Substitutions in a nanobody against a MarR family regulator

The target is a bacterial MarR family transcriptional regulator.

Target sequence: MTTKRSLDIQVKRIYDSPAPDDGSRVLIDRLWPRGVSKERAGLDAWEKELAPSDELRRWYGHDPDHYDEFAARYRQELAEPARAAELDRLRALARAGRLTLLTATKDLPHGHVRVLTDVLTSS

Starting nanobody, numbered sequentially along the chain: QLQLVESGGGLVQAGGSLRLSCTASGSTSLAGWFRQGPGKEREFVAYINLRRGRTYYADSVKGRFTISRDNAKNTLYLQMNSLKSEDTAVYYCAAHDAADGFSQVWGKGTRVTVSS

All structures and effects on binding described here are computed predictions, not measurements.

1. Computationally, the binder carrying p.His96Gln binds far less favorably than the starting design, which remains the baseline. Binder His96 rests against target Ala45 and hydrogen-bonds to target Glu47, whereas the variant cannot be placed reliably. Glutamine can also donate a hydrogen bond, so the shape of the ring may be what matters.

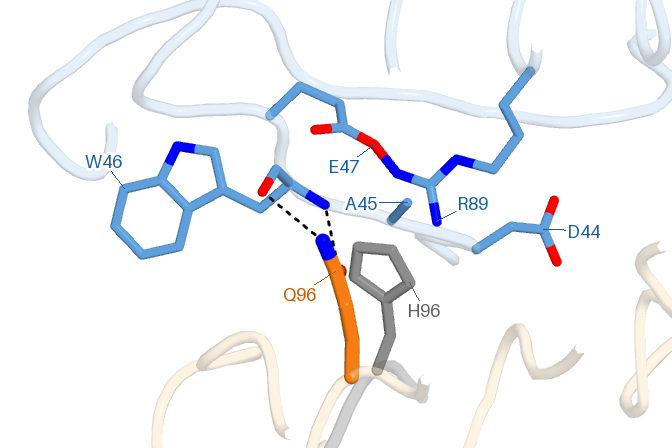
The p.His96Gln site, with the old side chain in gray, the new one in orange, and target Asp44, Ala45, Trp46, Glu47 and Arg89 in blue. The close-ups each come from a single predicted structure, whose polar contacts are dashed; the text follows the consensus of the predictions, so the two can differ.

2. The p.Asn49Ile substitution reduces predicted affinity and is not kept. Binder Asn49 hydrogen-bonds to target Asp44, which the hydrocarbon side chain of isoleucine cannot do. That loss is a plausible cause, although the variant's binding mode is too uncertain to show new contacts.

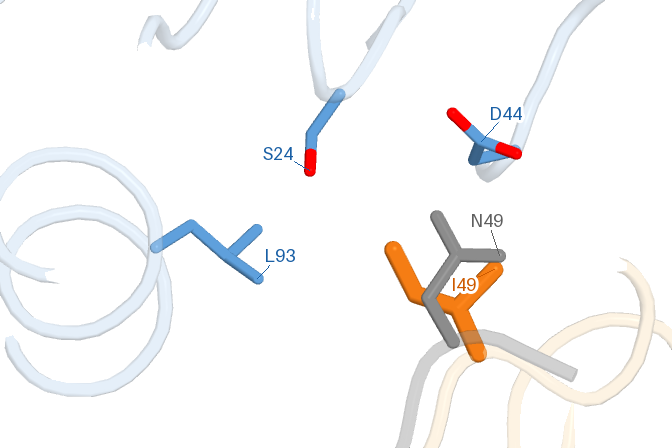
The p.Asn49Ile site with target Ser24, Asp44 and Leu93.

3. Model output for p.Leu30Lys shows severely impaired binding, and the baseline stands. Binder Leu30 lies against target Asp44. Lysine might seem a natural partner for that acid, yet no dependable complex emerges, suggesting that the fit of leucine counts for more than an opposite charge.

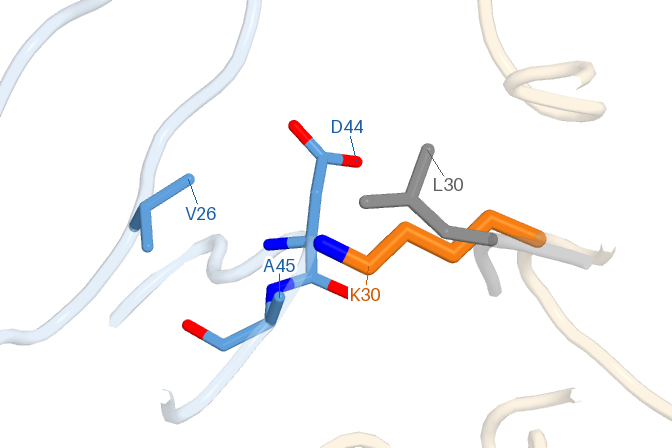
The p.Leu30Lys variant laid onto the earlier design's pose, with target Val26, Asp44 and Ala45.

4. The p.Tyr56Phe mutant should bind the target much as the baseline does, and it is not adopted. Either ring lies against target Ala92, Leu93 and Ala96. This helical patch is nonpolar, and the tyrosine hydroxyl appears to add little there.

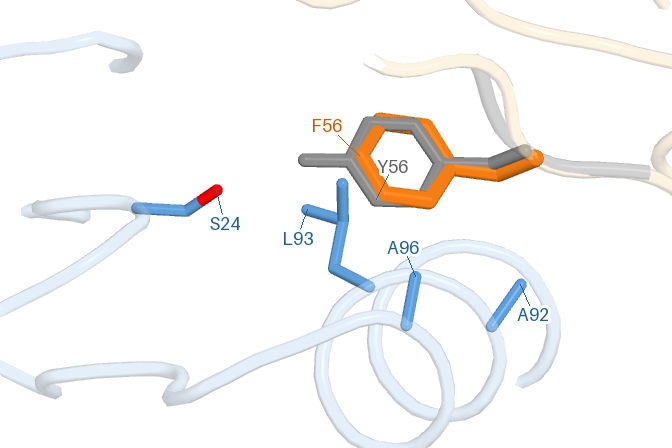
The p.Tyr56Phe site with target Ser24, Ala92, Leu93 and Ala96.

5. Following p.Phe102Gly, the modelled complex is far more stable, and the variant becomes the baseline. Glycine gives up the contacts of phenylalanine with target Leu43, Asp44 and Ala45 but keeps the main-chain hydrogen bond with target Trp46. Binder Asp100 also gains a salt bridge to target Lys38. Less bulk and a freer backbone may let the loop settle where this ion pair can form.

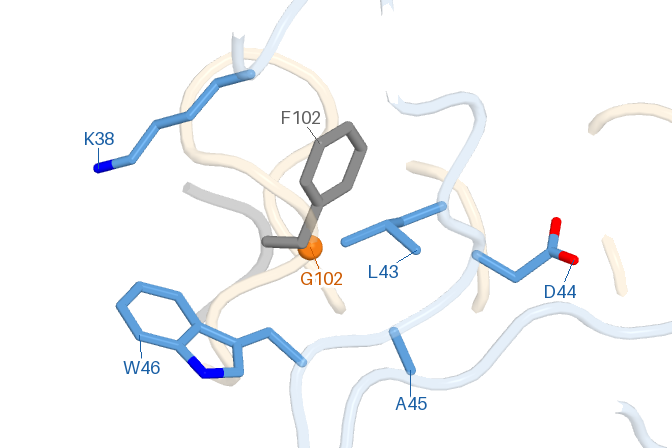
The p.Phe102Gly site with target Lys38, Leu43, Asp44, Ala45 and Trp46.

6. Computationally, the binder carrying p.Asn49Val binds less favorably than the baseline and is set aside. The hydrogen bond to target Asp44 disappears, and valine only grazes target Ser24, Asp44 and Leu93. Together with the isoleucine result, this suggests that a branched hydrocarbon cannot stand in for a polar partner to the acid.

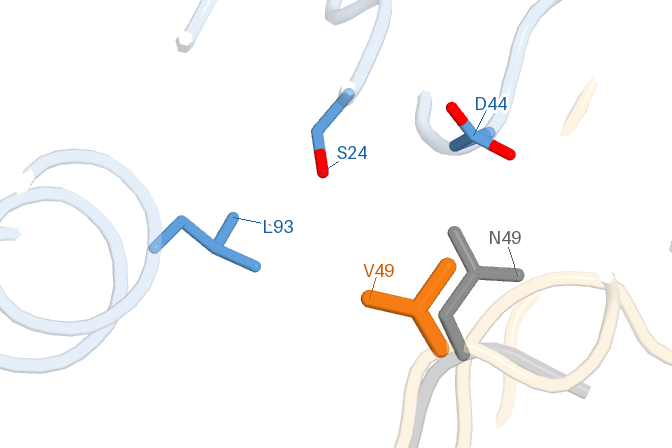
The p.Asn49Val site with target Ser24, Asp44 and Leu93.

7. The p.Gly101Pro substitution sharply reduces predicted affinity, so glycine stays. Binder Gly101 merely brushes target Trp32, Lys38, Leu43, Ala45 and Trp46, yet the variant has no well-defined placement. Proline restricts the backbone and may distort the loop between binder Asp100 and Gly102, both of which engage the target.

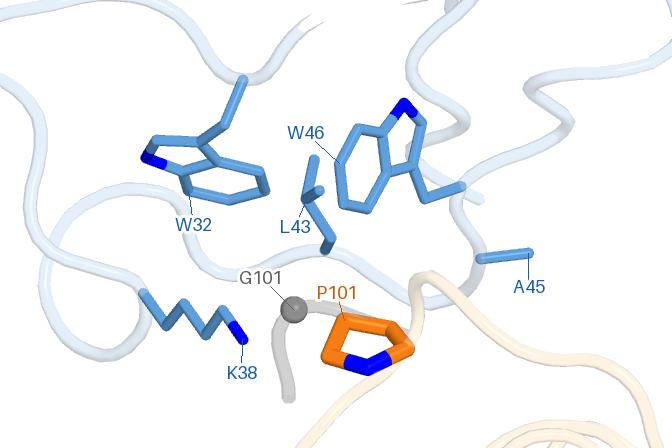
The p.Gly101Pro site with target Trp32, Lys38, Leu43, Ala45 and Trp46.

8. Model output for p.Leu30Val shows greatly impaired binding, and leucine is retained. The baseline has binder Leu30 against target Asp44, while the variant yields no trustworthy arrangement. Since both valine and lysine fare badly, the position seems to depend on the particular length and branching of leucine, beyond simple hydrophobicity.

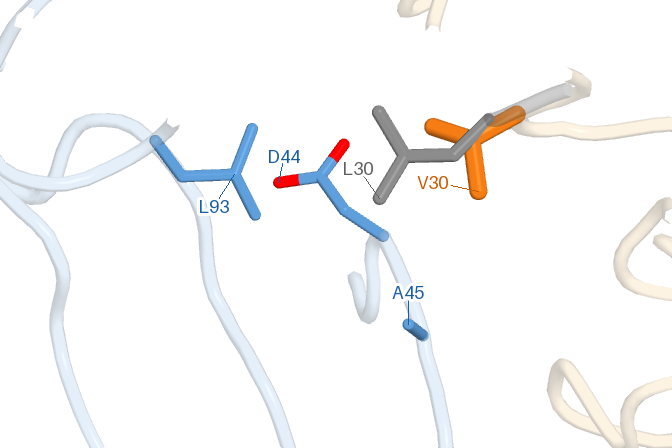
The p.Leu30Val site with target Asp44, Ala45 and Leu93.

9. The p.Gln104Lys mutant should bind more tightly than the baseline, according to the prediction, and it is carried forward. Binder Gln104 hydrogen-bonds to target Glu86 and Arg89, whereas lysine forms salt bridges with target Glu47 and Glu86. Its positive charge also comes close to that of target Arg89, but attraction to the acids apparently outweighs the repulsion.

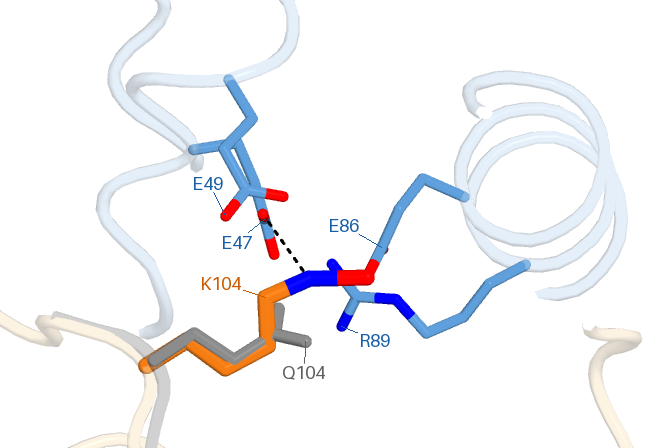
The p.Gln104Lys site with target Glu47, Glu49, Glu86 and Arg89.

10. Following p.Ser103Ile, the modelled complex is about equally stable, and serine stays. Isoleucine sits against target Trp46, which serine scarcely reaches. Elsewhere, binder Arg52 gains contact with target Gly23, while binder His96 loses a hydrogen bond to target Arg89. These changes may offset one another.

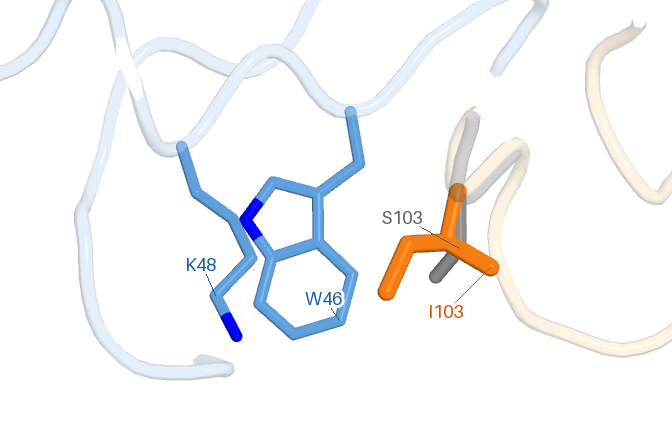
The p.Ser103Ile site with target Trp46 and Lys48.

11. Computationally, the binder carrying p.Tyr47Asp binds more favorably than the baseline and replaces it. Tyrosine leans on target Arg89; aspartate keeps that contact and adds a salt bridge. Binder Leu30 also gains contact with target Arg89 and Leu93, and the hydrogen bond from binder Asn49 to target Asp44 re-forms. Charge pairing probably contributes, perhaps helped by a closer fit around the smaller side chain.

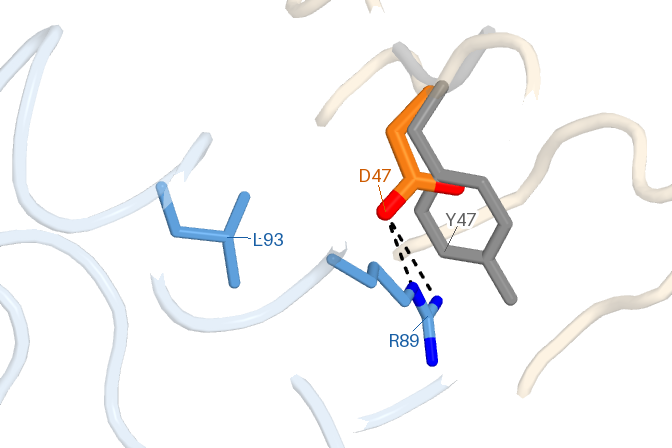
The p.Tyr47Asp site with target Arg89 and Leu93.

12. The p.Arg54Ser substitution is essentially neutral for predicted affinity and is not kept. Binder Arg54 hydrogen-bonds to the backbone of target Ala96, whereas serine makes no persistent contact. Binder Leu30 also loses touch with target Leu93. Neither interaction seems to contribute much.

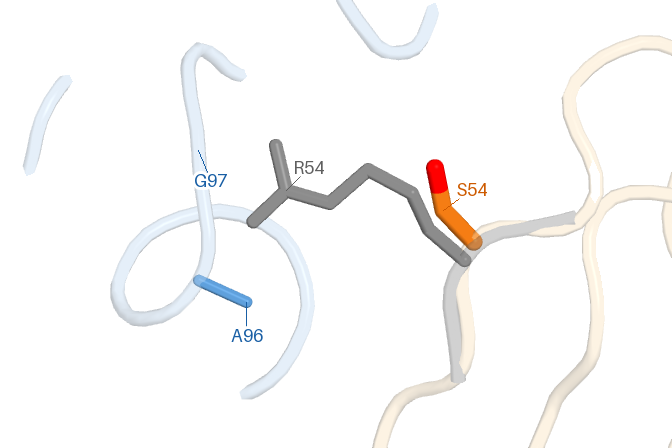
The p.Arg54Ser site with target Ala96 and Gly97.

13. Model output for p.Tyr56Thr shows largely unaltered binding, leaving the baseline in place. Threonine still meets target Ala92 and Leu93 but no longer reaches target Ala96, whose backbone also loses its hydrogen bond from binder Arg54. An aromatic ring thus appears unnecessary on this patch.

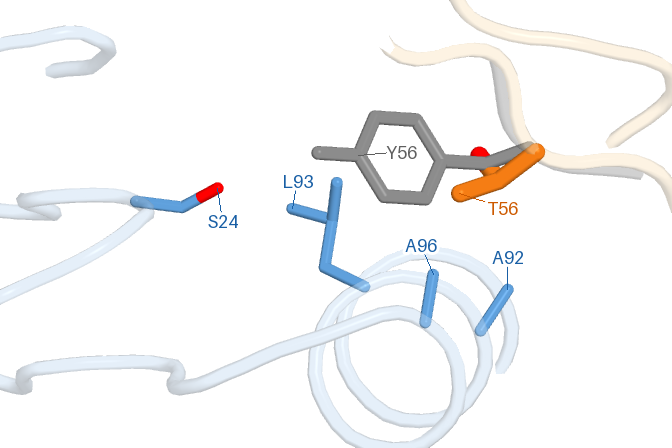
The p.Tyr56Thr site with target Ser24, Ala92, Leu93 and Ala96.

14. The p.Arg51Asn mutant is expected to bind about as well as the baseline, which is retained. A salt bridge with target Asp44 gives way to a hydrogen bond, and binder Asn49 gains a hydrogen bond to target Ser24. Neutral polar contacts may compensate for the lost ion pair.

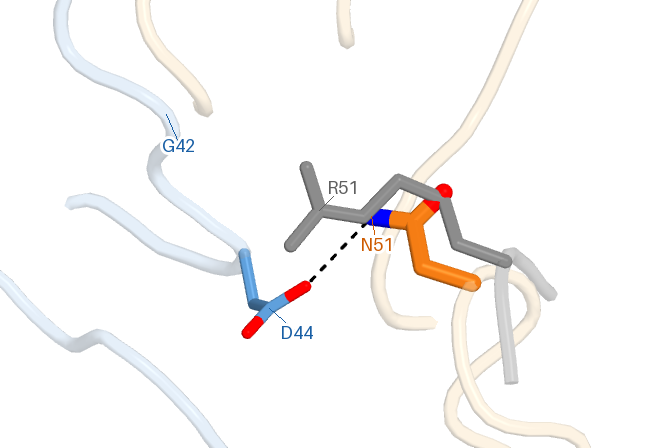
The p.Arg51Asn site with target Gly42 and Asp44.

15. Following p.Arg54Asn, the predicted complex is about as stable as before, and arginine stays. Like serine, asparagine loses the hydrogen bond to the backbone of target Ala96 and finds no lasting partner, while binder Leu30 again parts from target Leu93. This reinforces the inference that these contacts are dispensable.

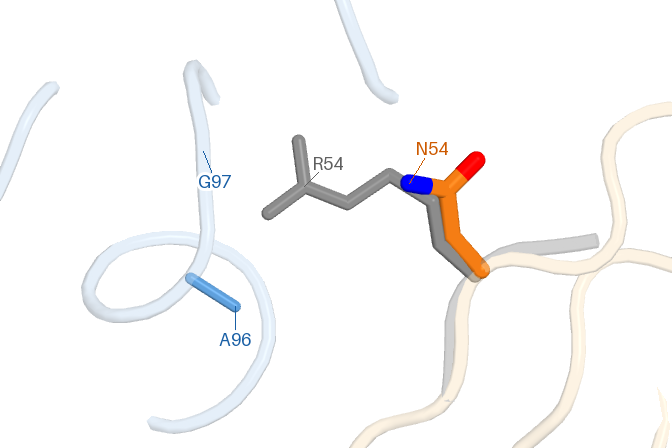
The p.Arg54Asn site with target Ala96 and Gly97.

16. Computationally, the binder carrying p.Tyr56Ile binds comparably to the baseline and is not adopted. Isoleucine covers target Ala92 and Leu93 but, unlike tyrosine, misses Ala96, and binder Leu30 loses contact with target Leu93. Every side chain tried at binder position 56 reaches target Ala92 and Leu93, which may be all the site requires.

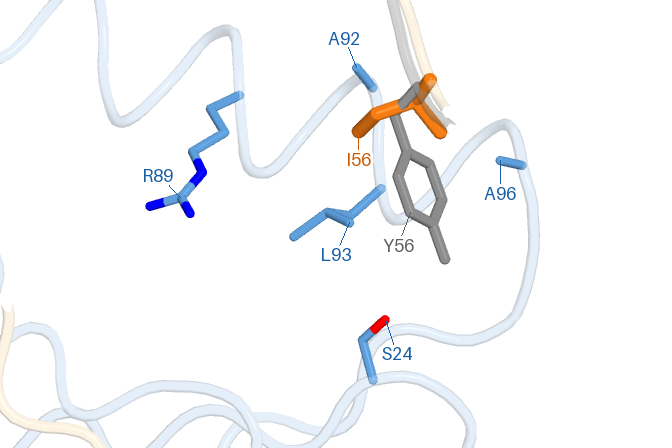
The p.Tyr56Ile site with target Ser24, Arg89, Ala92, Leu93 and Ala96.

The best design overall carries p.Phe102Gly, p.Gln104Lys and p.Tyr47Asp. It is predicted to bind far better than the starting nanobody, and its interface is modelled with confidence.

Final sequence: QLQLVESGGGLVQAGGSLRLSCTASGSTSLAGWFRQGPGKEREFVADINLRRGRTYYADSVKGRFTISRDNAKNTLYLQMNSLKSEDTAVYYCAAHDAADGGSKVWGKGTRVTVSS

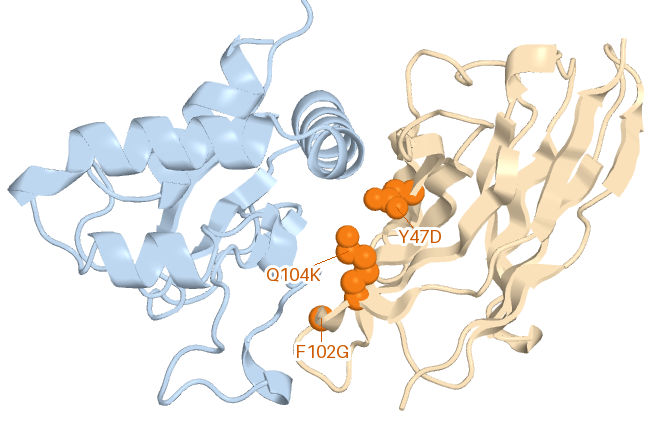
The whole final complex, with the target in pale blue, the binder in pale orange and the side chains that differ from the start as orange spheres.

The predictions favor a binder that complements the charges along the target's Lys38 to Glu47 stretch and on the helix bearing Glu86 and Arg89. Each retained substitution comes with new ion pairing: binder Asp47 with target Arg89, binder Lys104 with target Glu47 and Glu86, and binder Asp100 with target Lys38. The last appears when binder position 102 becomes glycine, which still hydrogen-bonds to the backbone of target Trp46. A small, flexible residue is preferred at both 101 and 102 of the binder, so proline at the former and phenylalanine at the latter are best avoided.

Around target Asp44, Ala45 and Glu47, the predictions favor keeping the binder's leucine at 30, its histidine at 96 and a hydrogen-bonding asparagine at 49. Lysine or valine at 30 and glutamine at 96 carry large predicted penalties, and isoleucine or valine at 49 also weakens modelled binding.

Other binder positions are more permissive. Position 51 accepts arginine or asparagine as a partner for target Asp44, 54 accepts short polar residues, 56 accepts aromatic or smaller branched ones, and 103 accepts serine or isoleucine. None of these exchanges brings a clear predicted gain. What the predictions favor most is matched charge and a pliable loop, with the close fit around target Asp44 preserved.